Researcher: The target is the acyl-CoA thioester hydrolase YbgC from Shigella flexneri: MNTTLFRWPVRVYYEDTDAGGVVYHASYVAFYERARTEMLRHHHFSQQALMAERVAFVVRKMTVEYYAPARLDDMLEIQTEITSMRGTSLVFTQRIVNAENTLLNEAEVLVVCVDPLKMKPRALPKSIVAEFKQ

The starting nanobody is: EVQLVESGGGLVQPGGSLTLSCAASGSTISSYNMAWYRQAPGKKRELVAEIFPQGFTRYMDSVKGRFTISRDNAKNSVYLQMNSLRAEDTAVYYCAALPQVIRGPSDQHWGQGTLVTVSS

Folding the sequences together gives this model.
């Protein structure tokens, strides 16, 4: 089956880099989060609206591979797809490429759907399952 | 369905300039990433420039500072201003409409290409 691939641009700013002008390892985690947020928004699931329905996503596990550095002022493309869904969880597979389509970074991100008032797992909303099922 | 037609290619001397145009029809392009790709004989098709719906742009390193991509959503059109042209810029240039969400190859729309030749 075809997978749904979402593309999101990120400019590297000074705040994202270390003293040598390369992106600090933790900054990639923030780039990935922005892309997941914008993927959901593109599909009409804003974080604010989800919170109002007692739905939030929390990261349980993240694996990140660092292949090559991104540098100050690079315009990166963050690529995001959902590669697995379970009753209460999603796995995102994400990658970061530069304009030459060089793979710089990749991640697998396990997120759990929770009730933000109780901070307990809950079932994925049916609307999300329907939107992203393969 | 989006249909794309490129124009503006031709023969130009090194150091010269050309403006490529891409007219879209069938649907609006406002929500697409619009891009110019090029392919020289015997080489892979490569991204030259891309402009996102939000207005962000990116360029391959060899054209940065020389080429400018722009879009005019009201005219449903995309442009590539090419300055300081070099022999290595010789290629067929393709306009592409790329959705932010790709579910398969049929989601991407390509023009037929316009030839740019940079030669003395």

All structures and outcomes discussed here are computed predictions, not experimental measurements.

With residues numbered sequentially along each chain, the first trial is T57M in the binder's CDR2. Does it loosen the hold on the target?

Modeller: No, the predicted hold becomes slightly firmer. The starting design has no reliable placement on the target, whereas this one settles with M57 grazing target R11 and M75. Methionine's longer reach may help, though such light contact explains little. T57M joins the parent sequence, the best design so far, on which each new trial builds.

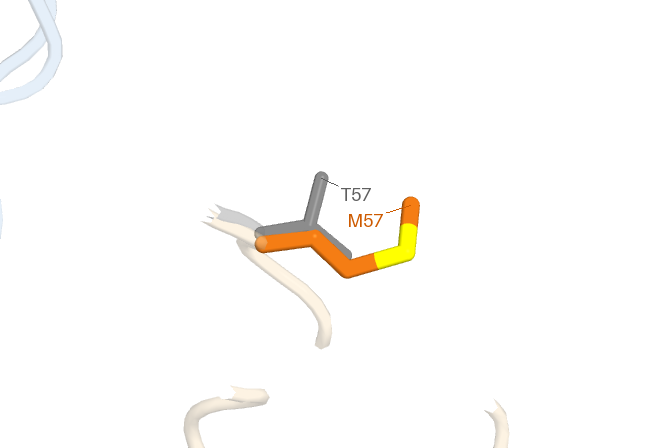
The T57M site, with the old side chain gray and the new one orange; target residues, blue in close-ups, are too distant to appear here. These views use one predicted model apiece and draw its polar contacts as dashes; the text goes by what most predictions agree on, which may be fewer bonds.

Researcher: Is binding impaired by R58K, next door in CDR2?

Modeller: Yes, it is predicted to be impaired. Binder R58 forms a salt bridge with target E77, hydrogen-bonds to the backbone of target N98 and rests against target M75, E77 and A99, despite the like charge of target R7 nearby. Lysine keeps the charge but leaves no dependable pose, which suggests that arginine's broad, hydrogen-bonding tip matters.

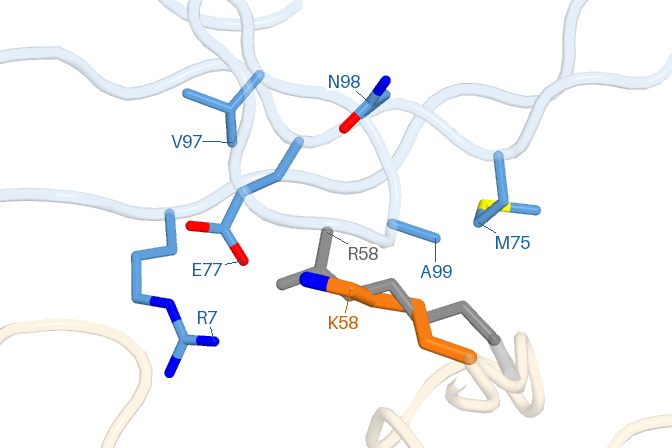
R58K with target R7, M75, E77, V97, N98 and A99.

Researcher: Does Q54K, also in CDR2, reduce binding?

Modeller: Yes, it reduces predicted binding. Binder Q54 lies against target W8, and with lysine the placement becomes uncertain. A neutral amide may suit that spot better than a charged group.

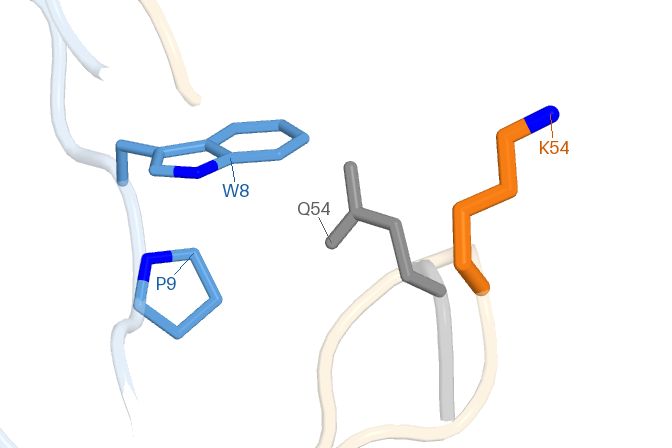
Q54K beside target W8 and P9.

Researcher: Any binding benefit from L98Y and V101I together in CDR3?

Modeller: None. The pair is a large predicted liability. In the parent sequence, L98 just brushes target R7 and V101 sits against target H42. With both enlarged, no convincing pose emerges. Crowding is possible, but neither edit can be singled out.

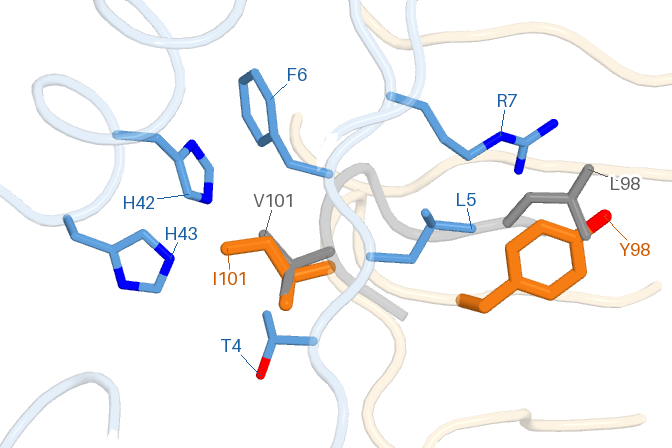
L98Y and V101I with target T4, L5, F6, R7, H42 and H43.

Researcher: Compared with the parent sequence, does Q100D in CDR3 improve binding?

Modeller: No, predicted binding declines sharply. Binder Q100 makes a backbone-to-backbone hydrogen bond with target R7, and the aspartate version cannot be placed reliably. Aspartate has the same backbone atoms, so its short, charged side chain is the likely problem, perhaps because it is costly to shield from water.

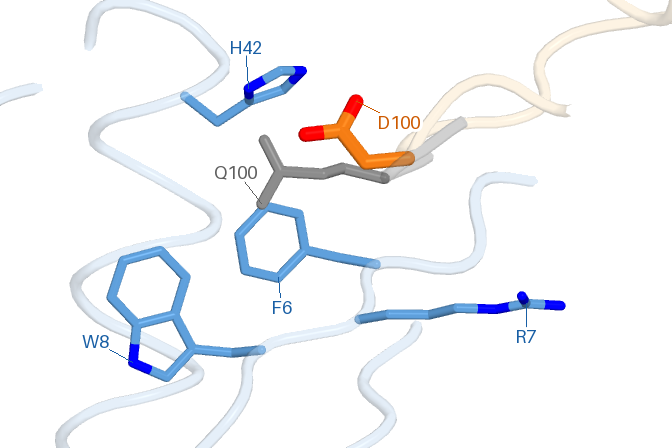
Q100D among target F6, R7, W8 and H42.

Researcher: Does Q100Y with V101N, in the same loop, loosen the hold?

Modeller: Yes, the modelled hold is greatly reduced. The pose that sets binder Q100 along target R7 and binder V101 against target H42 is no longer trustworthy. One edit adds a bulky ring and the other makes a nonpolar contact polar, and either could be responsible.

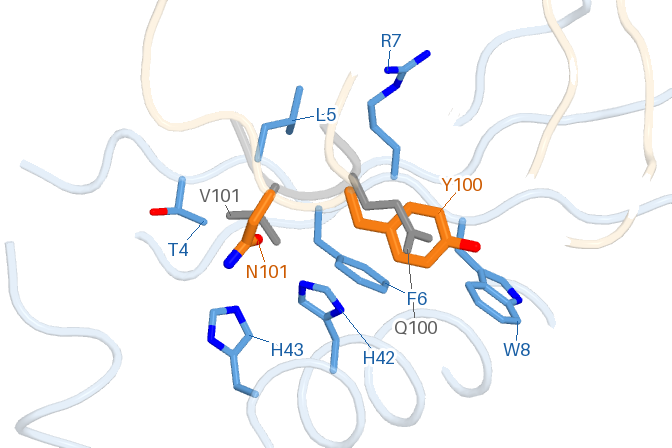
Q100Y and V101N with target T4 through W8, H42 and H43.

Researcher: Is binding impaired by R58Y in CDR2 combined with P99Y in CDR3?

Modeller: Yes, severely in the prediction, with no clear pose remaining. Tyrosine cannot reproduce the salt bridge from binder R58 to target E77. Binder P99 only skims target R7, but its rigid ring may shape the loop. The two effects cannot be separated here.

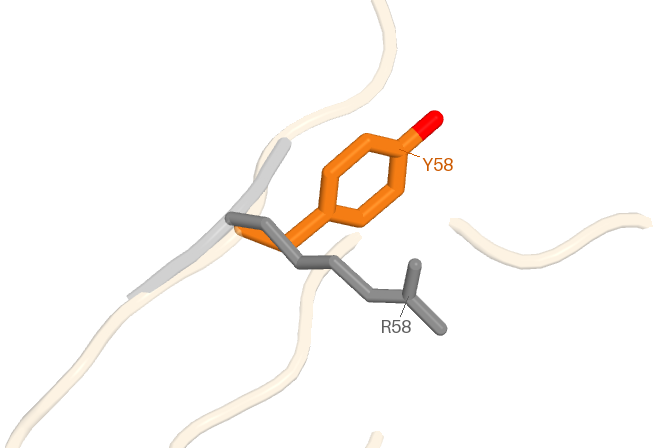
R58Y, with the old binder laid onto the new pose and no target residue near enough to draw.

Researcher: Does F56L in CDR2 reduce binding?

Modeller: Yes, it reduces computed binding. The ring of binder F56 lies against target P9 and M75, a nonpolar patch. Leucine is also hydrophobic, yet yields no dependable placement, so shape may matter as well.

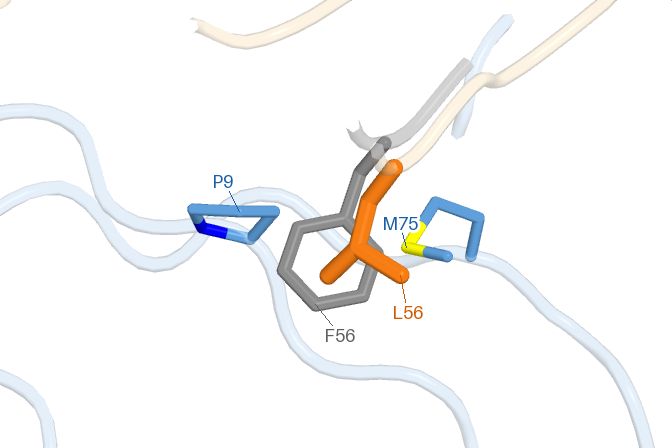
F56L next to target P9 and M75.

Researcher: Any binding benefit from F52Y in CDR2?

Modeller: Yes, a predicted benefit. The ring stays against target P9, and tyrosine adds a hydrogen bond to target E77. Binder framework residue L47 also gains contact with target A99. The hydroxyl plausibly helps by reaching a polar partner without sacrificing the ring's packing. F52Y joins T57M in the parent sequence.

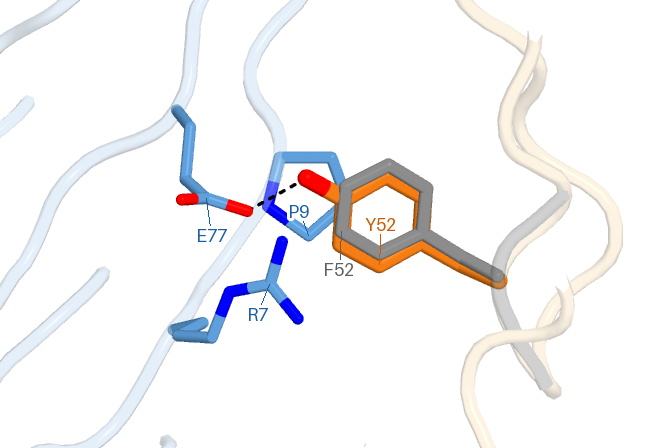
F52Y with target R7, P9 and E77.

Researcher: Against that parent sequence, does R103H in CDR3 improve binding?

Modeller: No, predicted binding declines slightly. Both side chains rest on target T4, and histidine adds a hydrogen bond to it, but binder V101 loses its own contact with that threonine. The new bond apparently does not repay what is given up, so R103 stays.

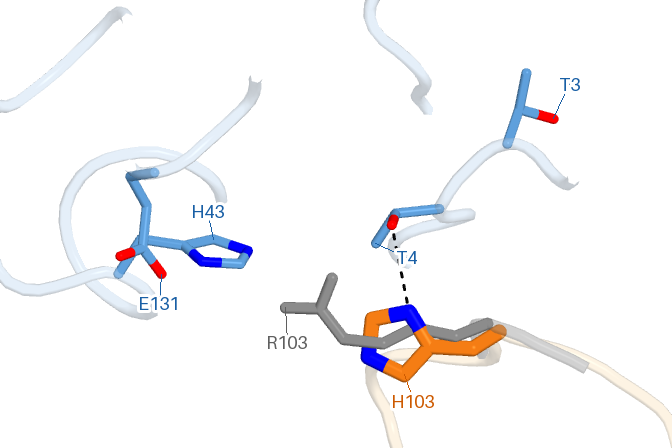
R103H with target T3, T4, H43 and E131.

Researcher: Do N33S in CDR1 and Q100L in CDR3 together loosen the hold?

Modeller: No, the predicted hold becomes firmer. Binder N33 grazes target R7 and E77, while serine grazes only R7. Binder L100 keeps the backbone pairing with target R7, gives up glutamine's additional hydrogen bond there, and nestles against target F6 and H42. Target R7 also gains packing from binder L98 and a hydrogen bond from the backbone of binder P99, while binder V101 leaves target T4. This trial alone cannot divide the credit, and both edits enter the parent sequence.

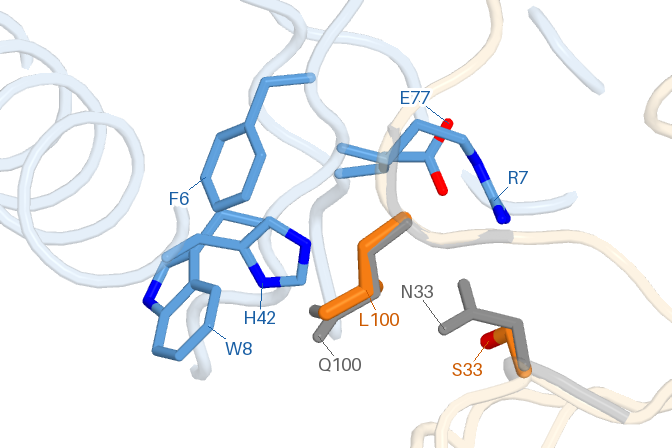
N33S and Q100L with target F6, R7, W8, H42 and E77.

Researcher: Is binding impaired by L100Q, which restores glutamine while keeping S33?

Modeller: No, predicted binding is roughly preserved. Glutamine retains the backbone bond to target R7 and contact with target H42, though not with target F6. This points to N33S as the main source of the previous gain, although serine's faint contact does not explain why. The parent sequence keeps L100.

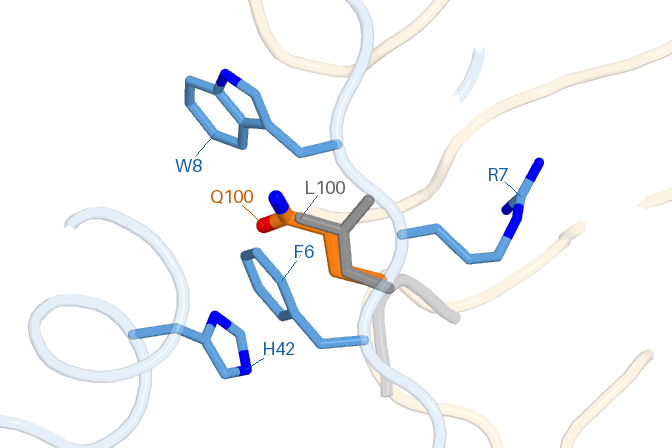
L100Q among target F6, R7, W8 and H42.

Researcher: Do V101Y and I102F in CDR3 reduce binding?

Modeller: Yes, they reduce modelled binding. Binder V101 sits against target F6, H42 and H43, whereas tyrosine spreads over target T4, L5, F6, M39 and H43. Binder F102 keeps the backbone bond to target L5 but trades isoleucine's packing on target R7 for M1 and L5. Among other shifts, binder L100 moves from target H42 to W8. The two rings may push the loop into a poorer fit even as they reach new partners.

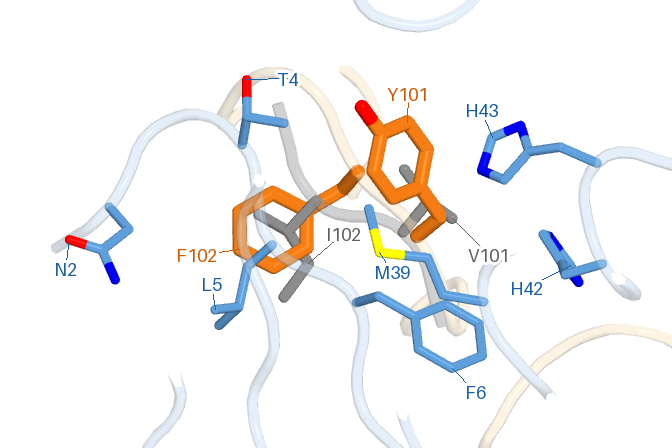
V101Y and I102F with target N2, T4, L5, F6, M39, H42 and H43.

Researcher: Any binding benefit from L98Q with L100I, both in CDR3?

Modeller: None. Together they are a predicted liability. Binder I100 keeps leucine's contacts, but binder Q98 hardly reaches target R7, and the backbone of binder P99 loses its bond to that arginine. New contacts with target T4 and L5 do not appear to compensate. A looser fit around target R7 is a plausible cause, though neither edit is tested alone.

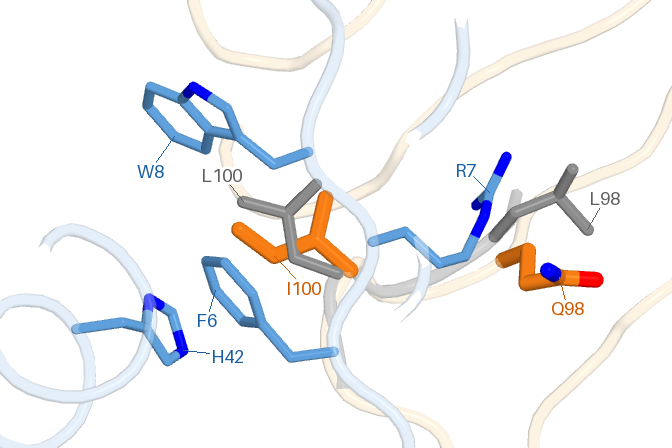
L98Q and L100I with target F6, R7, W8 and H42.

Researcher: Compared with the parent sequence, does the CDR2 reversal Y52F improve binding?

Modeller: No, predicted binding declines. Phenylalanine still meets target P9 but cannot hydrogen-bond to target E77. Binder L47, R58 and L98 also lose packing against target A99, E77 and R7, respectively. This supports the idea that the hydroxyl helps seat the surrounding interface.

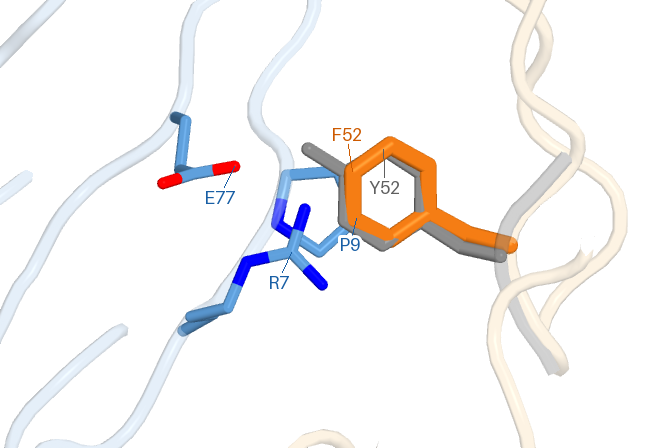
Y52F with target R7, P9 and E77.

Researcher: Does Y52F paired with Q54F in the same loop loosen the hold?

Modeller: Yes, the expected hold is greatly reduced. Binder F52 touches target R7 and P9 but lacks the bond to target E77. Binder Q54 covers target W8 and P9, while F54 meets only W8, and the backbone bond from binder P99 to target R7 disappears. The loss exceeds that of Y52F alone, suggesting that Q54F adds a cost.

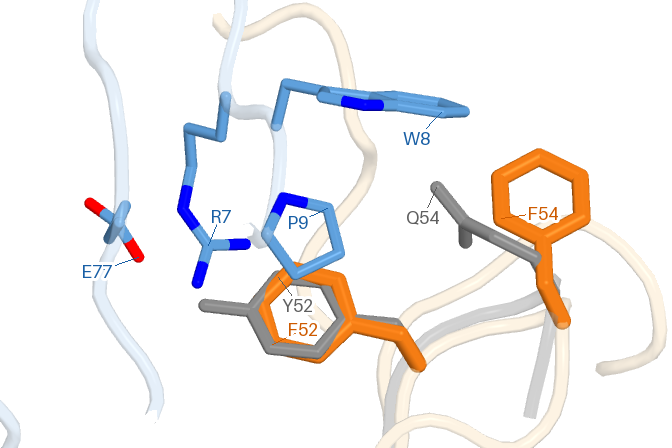
Y52F and Q54F with target R7, W8, P9 and E77.

Researcher: Is binding impaired by F56I in CDR2?

Modeller: No, it is about preserved in the prediction. Isoleucine covers target P9 and M75 as phenylalanine does, although binder R58 loses its bond to the backbone of target N98. A ring therefore seems unnecessary. Leucine's poorer result may reflect its different branching or the earlier parent sequence. F56 stays.

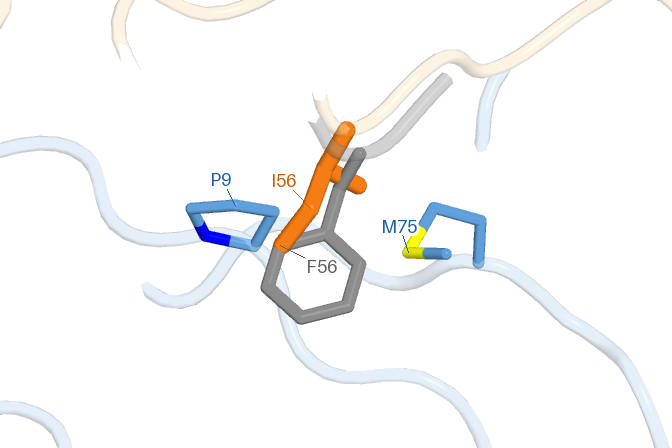
F56I next to target P9 and M75.

Researcher: Does S33T in CDR1 reduce binding?

Modeller: Yes, it reduces predicted binding by a large margin. Both residues merely brush target R7, so the direct contacts do not explain it. Elsewhere, binder R58 loses its salt bridge and packing with target E77, and binder P99 loses its backbone bond to target R7, while contacts appear at target N2, T4 and E100. The extra methyl group may shift how the loops sit, which would fit serine also appearing preferable to the larger asparagine.

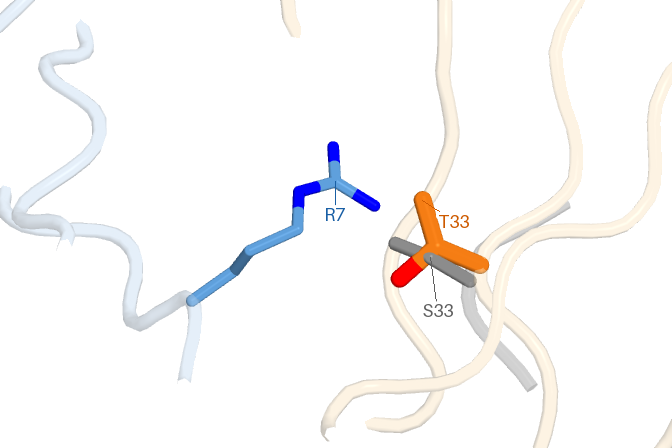
S33T near target R7.

Researcher: Any binding benefit from L100M in CDR3?

Modeller: No real benefit or harm is predicted. Methionine keeps the backbone bond to target R7 and leans on target W8 instead of F6 and H42. Binder R103 gains a backbone pairing with target T3, while binder R58 loses its bond to target N98. This position seems to accept several uncharged side chains, and the parent sequence is unchanged.

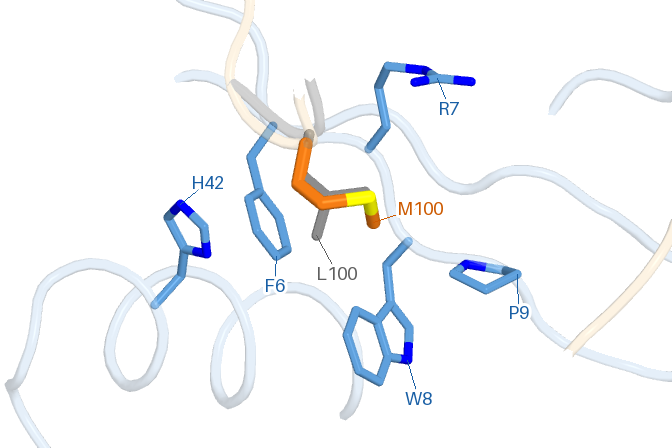
L100M with target F6, R7, W8, P9 and H42.

Researcher: Which design is best overall?

Modeller: The one carrying N33S, F52Y, T57M and Q100L. It is predicted to bind far better than the start, with moderate confidence in the modelled interface. Its sequence is: EVQLVESGGGLVQPGGSLTLSCAASGSTISSYSMAWYRQAPGKKRELVAEIYPQGFMRYMDSVKGRFTISRDNAKNSVYLQMNSLRAEDTAVYYCAALPLVIRGPSDQHWGQGTLVTVSS

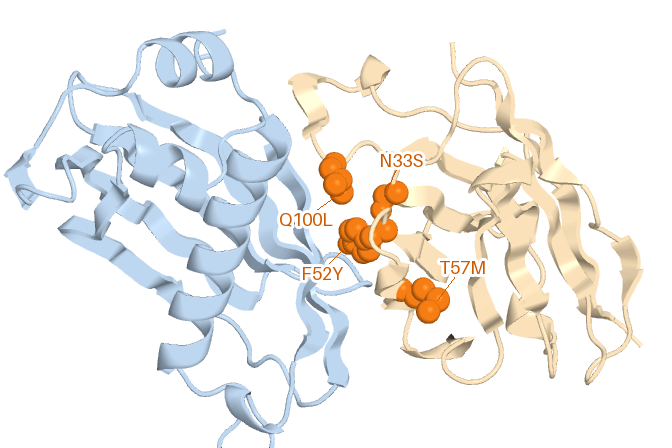
The final complex, with the target pale blue, the binder pale orange and the side chains that differ from the start as orange spheres.

Researcher: What does this target want from a binder?

Modeller: The predictions favor an interface carried by CDR2 and CDR3. In CDR2, they favor tyrosine at 52 and arginine at 58, both engaging target E77, and glutamine at 54 against target W8 and P9. Phenylalanine or isoleucine at 56 covers target P9 and M75, and methionine at 57 helps slightly. Binder E50 also forms a salt bridge with target R7, though no edit tests it.

In CDR3, they favor backbone hydrogen bonds from binder positions 99, 100 and 102 to target R7 and L5, supported by the moderately sized nonpolar side chains of binder L98, V101 and I102. Position 100 accepts leucine, glutamine or methionine. In CDR1, a small serine is preferred at 33.

On the binder, the predictions argue against threonine at 33, lysine at 54 or 58, leucine at 56, aspartate at 100 and removing the hydroxyl at 52. Every paired edit that brings new aromatic rings into CDR3 also fares worse, so preserving the fit around target R7 and E77 looks more useful than adding bulk.